Mutating a minibinder against flavodoxin

The target is a flavodoxin from Bacteroidota.

Target sequence: MNKLILTLIAIMTLGFVTCAQNNGKNHMQNKKKALVVYFSATGTTAQKAKMIAEVTKGDLCEIAPSKPYSSTDLDWNNRQSRSSVEMNDSKARPELQKTDIDMSAYNCIFIGYPIWWNQAPRIINTFIESYNLKGKKLIPFATSGGSGINNSVRELKNTYTDLEWDNGRLLNSANSSAIQDWVNEVMAE

Starting binder sequence: MATFEELKELLEEGKYDEFYEEYQKVYKEFERLIANGEGEDNDSSGFDLAELIWLYEDRKAKQ

In silico complex, binder last:
């Protein structure tokens, strides 16, 4: 079986870093202001992030590595691929395309990622370590091929014990209504 | 067809022959769907499959 062919089909991504901060005046008036950040290699997680940003009326920002993952880098069947090596090293910190984000504008940060090896991709660790997130409610969300979110969130909580973590949610089959209900639940707290 | 959780449960119960048989069915269907344009090669599906088979290989080697 040639798994590289499947990987090649998935690599055509947007490849640019954007961060759209909402300039609306209402976010200055005691409303909770949400930021939705996400890493997505092939677009699945990006779609869920966009849905969260729509229902929260929050700002959306991609977590993008400085060096995009090639199809060879994403070859999960190769123990020596970049993604495999990174995930086998808890200290790996892939360089990100850092964006000037005014974190003082946000009370809540939704942090989205695909599940890789039952964990968050290491670029998520780089993001967390690149900004001051103390005092923010951090709400993980994930997509997967069937694995759950609990272990990745536990590892993030154990790594960043001085930050405030929600338990998060796996969004594999969540539609807009389910996401709206979940957002209402986590932001009321 | 077996789910990720069912496959993982087979491994946790030490049912390695049954795991491998079910895994091959899931893997073949994954490849068929991608090849036919009917499935989604999402951000994570391959990594989940790799996690399961590598865990199986590692546990089998310790028998």

All structures and binding effects described here are predicted by computation, and none has been measured.

Problem. How does the starting binder, our first parent, respond to Y27F in helix 2 and G46A in helix 3?

Solution. The candidate underperforms in silico and is dropped. In the parent, both positions face the target's W76, with Y27 resting against it and G46 only grazing it. The mutations remove a hydroxyl and add a methyl, but the candidate cannot be placed reliably, so contacts offer no explanation.

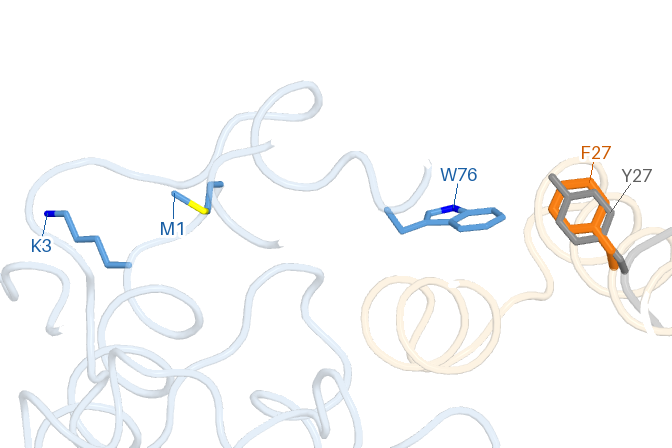
Y27F with target M1, K3 and W76, showing the old side chain in gray, the new one in orange and target residues in blue. The close-ups each come from a single predicted structure, whose polar contacts are dashed; the text follows the consensus of the predictions, so the two can differ.

Problem. What follows from E40F in the binder's loop and E51Y in helix 3?

Solution. Predicted binding is improved, and this candidate becomes the parent. E51 lay against target W117, whereas Y51 reaches N118 as well. An aromatic ring plausibly covers a tryptophan better than a charged group does. F40 makes no lasting contact, though this pairing cannot separate the two mutations' effects.

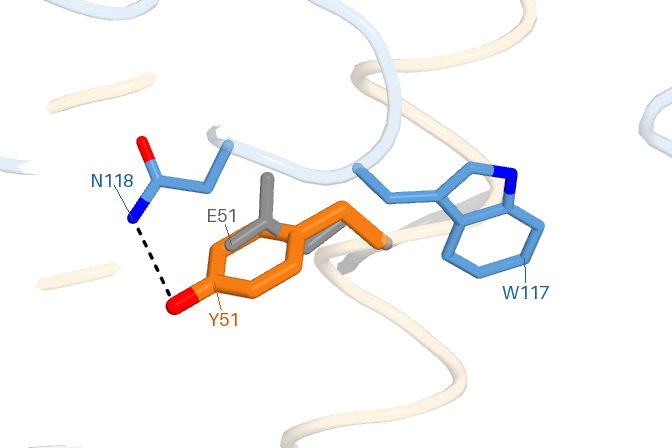
E51Y beside target W117 and N118.

Problem. What happens when leucine enters helices 1 and 3 through F4L and D43L?

Solution. Predicted affinity decreases sharply, no dependable pose emerges, and the parent stays. Binder F4 covered target G146 and S147, while D43 hydrogen-bonded to target S40, T42, T45 and the nearby backbone. Leucine's side chain cannot make such bonds, a likely cost alongside the loss of the F4 ring.

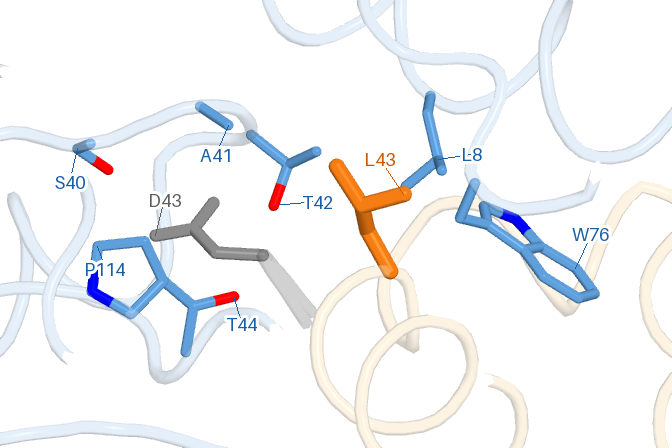
D43L overlaid on the parent's pose, near target S40, A41, T42, T44 and P114.

Problem. How do Y27F and G46A fare in a parent carrying F40 and Y51?

Solution. The pair is predicted to impair binding severely and is discarded. F27 keeps the tyrosine's contact with target W76, and A46 now presses against that ring too. These contacts do not account for the decline.

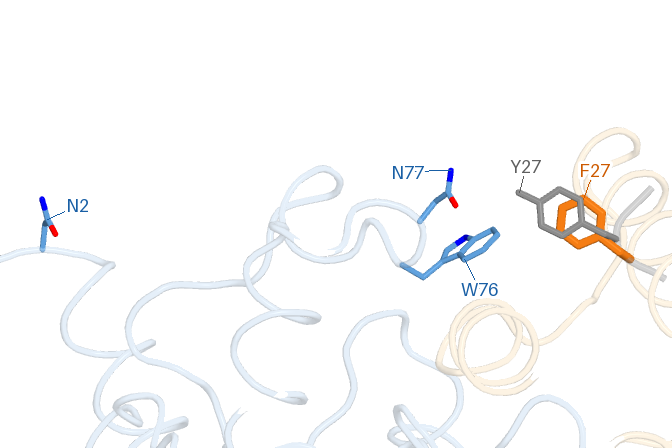
Y27F with target N2, W76 and N77.

Problem. Suppose G46A is instead paired with its helix 3 neighbor S45A. What results?

Solution. This combination is computed to be unfavorable and is not kept. Like the serine, A45 only brushes target G145. A46 meets target W76, and binder W54 gains target S84. Alanine generally suits helices, and nothing in these contacts explains the setback.

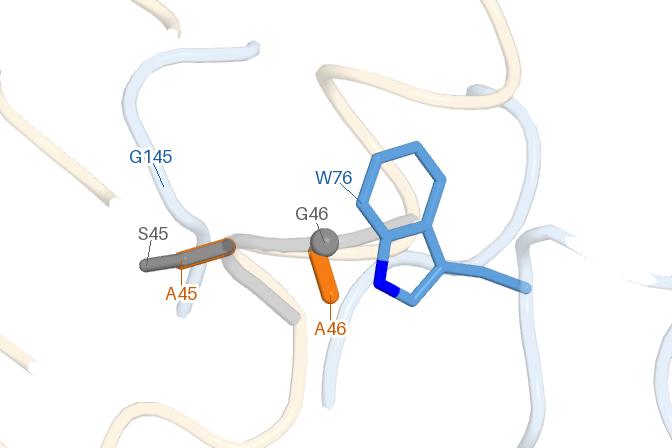
G46A and S45A near target W76 and G145.

Problem. What if S44L, also in helix 3, accompanies S45A and G46A?

Solution. Predicted affinity increases, and all three mutations pass into the new parent. The previous candidate differs only at position 44, so leucine earns the credit in this setting. Binder S44 touched target P114, I115 and S144 and hydrogen-bonded to the G145 backbone. L44 gives up that bond and nestles among target T44, P114, T143 and S144, suggesting that nonpolar filling is worth more here.

The binder also shifts. Its F40 now meets target T44 and N172, and its F4 reaches target N118, while its D43 leaves target S40.

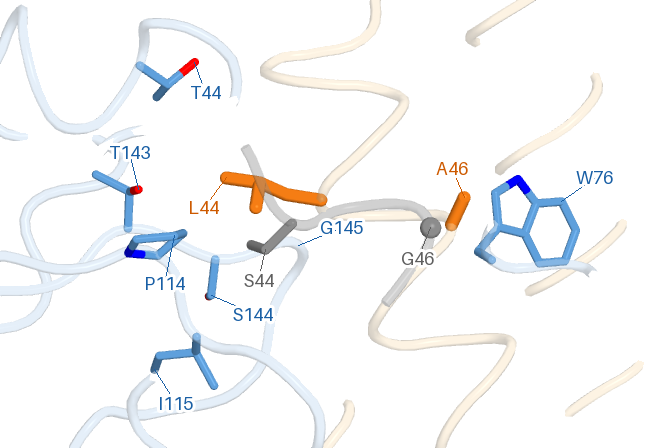
S44L and G46A among target T44, W76, P114, T143 and S144.

Problem. What is the effect of D41Y in the loop with A46M and Y51F in helix 3?

Solution. Predicted binding is greatly reduced, so the parent stands. Binder D41 hydrogen-bonded to target T42 and T44, but Y41 finds no stable partner. M46 still touches target W76, and F51 retains target W117 and N118. The lost aspartate bonds are the most visible suspect, although no mutation is tested alone.

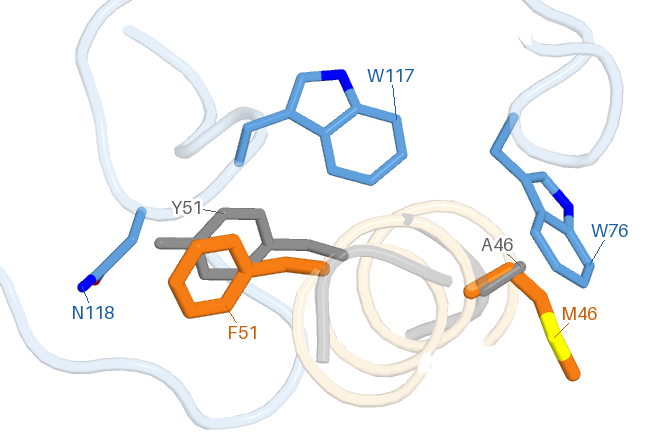
Y51F and A46M with target W76, W117 and N118.

Problem. How does the binder take K8P in helix 1, F40M in the loop and D48P in helix 3?

Solution. It underperforms badly in silico, with no trustworthy pose, and the changes are dropped. Binder D48 hydrogen-bonded to the backbone of target G145, G146 and S147, a run of loop well suited to a carboxylate. Proline cannot replace those bonds and may distort both helices. F40M also removes the ring lying against target T44 and N172.

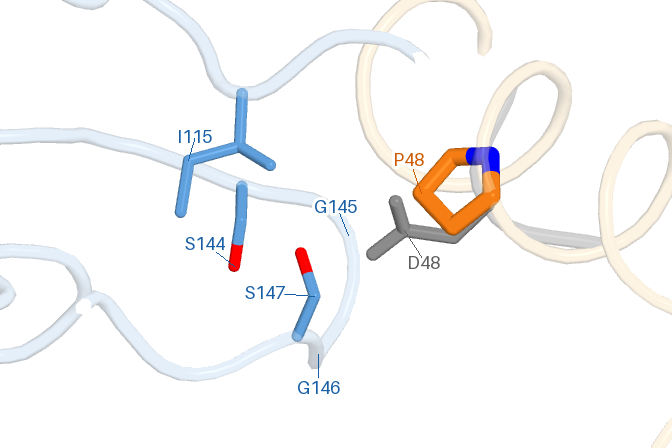
D48P overlaid on the parent's pose, beside target S144, G145, G146 and S147.

Problem. What do E5R in helix 1 and F47L in helix 3 do?

Solution. They are computed to be strongly unfavorable and are left behind. Binder E5 hydrogen-bonded to the backbone of target G148, and F47 sat against target L74, S83 and W116. Reversing the charge at position 5 could break its bond, but the candidate's placement is too uncertain to tell.

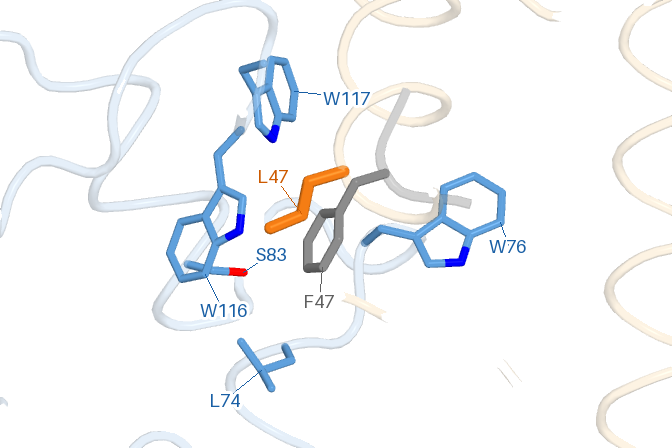
F47L among target L74, W76, S83, W116 and W117.

Problem. Consider F40E in the loop with A45V and Y51L in helix 3. How does this compare?

Solution. Predicted affinity decreases steeply, and the parent is retained. E40 loses phenylalanine's hold on target T44 and N172. V45 sits closer against target G145, and L51 still touches target W117 and N118. Losing both aromatic rings may cost more than the valine supplies.

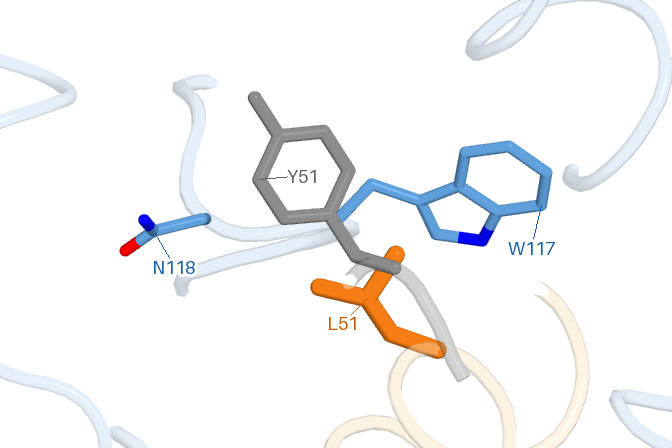
Y51L next to target W117 and N118.

Problem. What comes of V26A in helix 2 and F47N in helix 3?

Solution. The candidate outperforms the parent in silico by a wide margin and replaces it. Where F47 touched target L74, S83 and W116, N47 lies against W76 and W116 and hydrogen-bonds to the W117 backbone. Binder D43 now touches target L74 and bonds to W76.

A small amide seems to satisfy a backbone group that neither phenylalanine nor leucine can. Position 26 has no lasting target contact before or after, but an indirect contribution from V26A remains possible.

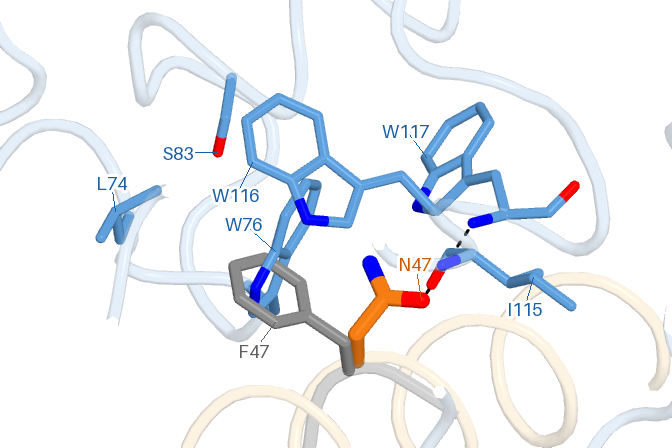
F47N with target L74, W76, S83, W116 and W117.

Problem. How do F4A in helix 1 and L44F in helix 3 affect this parent?

Solution. Predicted binding is much reduced, no reliable pose is found, and neither mutation is kept. Alanine removes the ring that covered target N118, G146 and S147. Phenylalanine may also be too bulky for the space L44 occupies by target P114, T143 and S144.

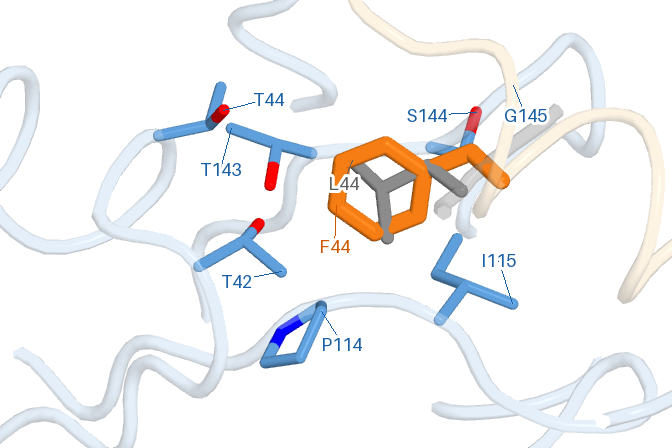
L44F among target T44, P114, T143 and S144.

Problem. What about F4H in helix 1 with N47V and W54D in helix 3?

Solution. The set is predicted to impair binding heavily and is rejected, its pose unresolved. Binder W54 spanned target N78, R79, S84 and W117, a surface aspartate is probably too small to cover. Valine lacks the amide that N47 offers target W117, and histidine makes position 4 more polar. Any of these could contribute.

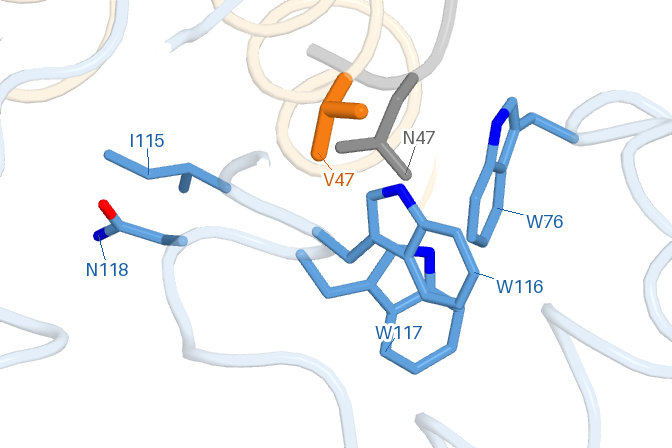
N47V overlaid on the parent's pose, near target W76, W116 and W117.

Problem. What happens if F4L in helix 1 is combined with E57K in helix 3?

Solution. Predicted affinity decreases substantially, leaving the parent in place. The binder shifts, and neither new residue holds a target contact. L4 loses the patch at target N118, G146 and S147. E57 formed a salt bridge with target R79, which lysine would be expected to repel.

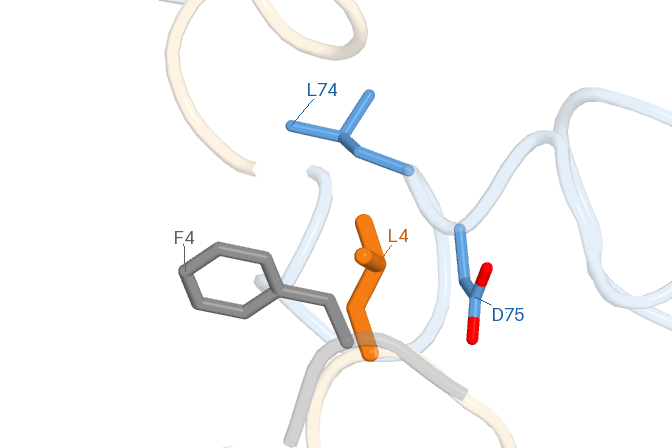
F4L with the parent laid onto the candidate's pose, showing target L74 and D75.

Problem. How do F40E in the loop and Y51L in helix 3 behave when position 45 stays alanine?

Solution. The candidate falls far short of the parent in silico and is set aside. E40 merely skims target T44 and loses N172, while L51 keeps target W117 but loses N118. The pair fares poorly both with and without A45V, which suggests that at least one of these rings matters.

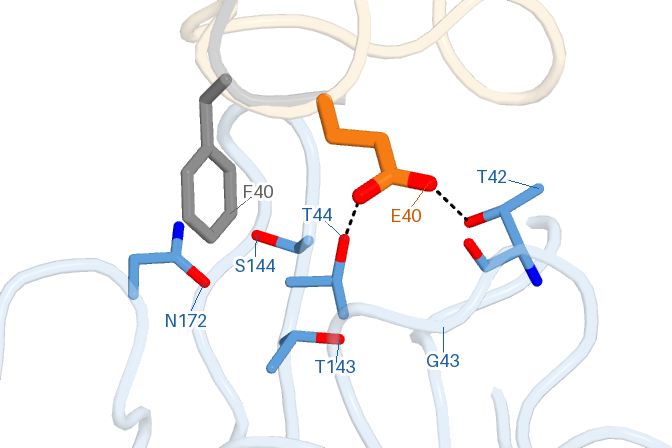
F40E near target T42, T44, S144 and N172.

Problem. What results from D43I, N47V and E57M, all in helix 3?

Solution. They are computed to be highly unfavorable, give no credible pose, and are not adopted. In the parent, these positions hydrogen-bond to target W76, bond to the W117 backbone and pair with R79, respectively. Nonpolar replacements cannot reproduce those interactions, which probably explains the decline.

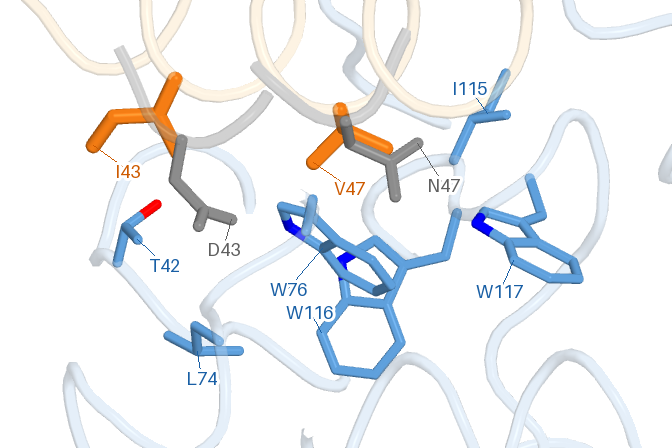
D43I and N47V overlaid on the parent's pose, with target T42, L74, W76, W116 and W117.

Problem. How do the loop mutations F40L and D41S fare with Y51Q in helix 3?

Solution. Predicted binding is reduced considerably, and the parent is kept. L40 slips away from target T44 and N172. S41 loses the aspartate's bonds to target T42 and T44, and Q51 touches target W117 without N118. All three positions lose contact, so none can be singled out.

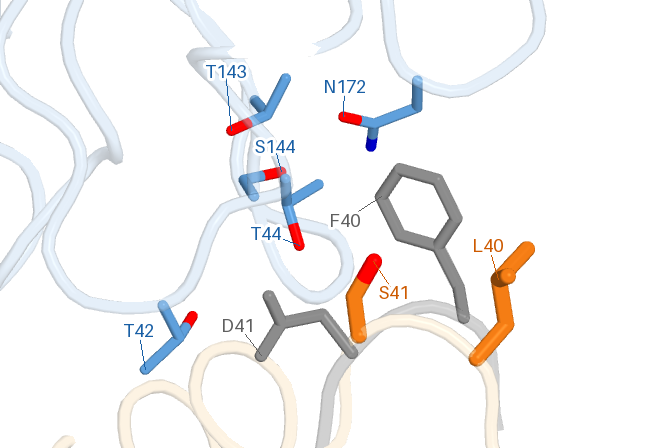
F40L and D41S with target T42, T44 and N172.

The best design carries V26A, E40F, S44L, S45A, G46A, F47N and E51Y. It far outperforms the starting binder in silico, and its interface is predicted with confidence.

Best binder sequence: MATFEELKELLEEGKYDEFYEEYQKAYKEFERLIANGEGFDNDLAANDLAYLIWLYEDRKAKQ

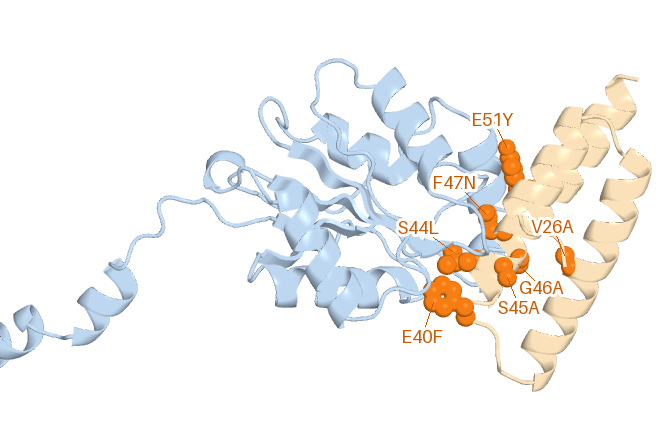
The whole final complex, with the target in pale blue, the binder in pale orange and side chains that differ from the start as orange spheres.

Against this flavodoxin, the predictions favor a binder whose helix 3 combines fitted nonpolar groups with well-placed polar ones. Leucine at binder position 44, beside target P114, T143 and S144, has the most direct support, since the other preferences come from grouped mutations. Aromatic residues appear to suit binder positions 4 (against target N118, G146 and S147), 40 (target T44 and N172), 51 (target W117 and N118) and 54 (target N78, R79, S84 and W117).

The favored polar residues are binder N47 for the target's W117 backbone, D48 for its G145 to S147 loop, D41 for its T42 and T44, D43 for its W76, E5 for its G148 backbone and E57 for its R79. The predictions argue against making these positions nonpolar or positively charged, stripping away the aromatic rings, enlarging L44 or putting proline in the helices.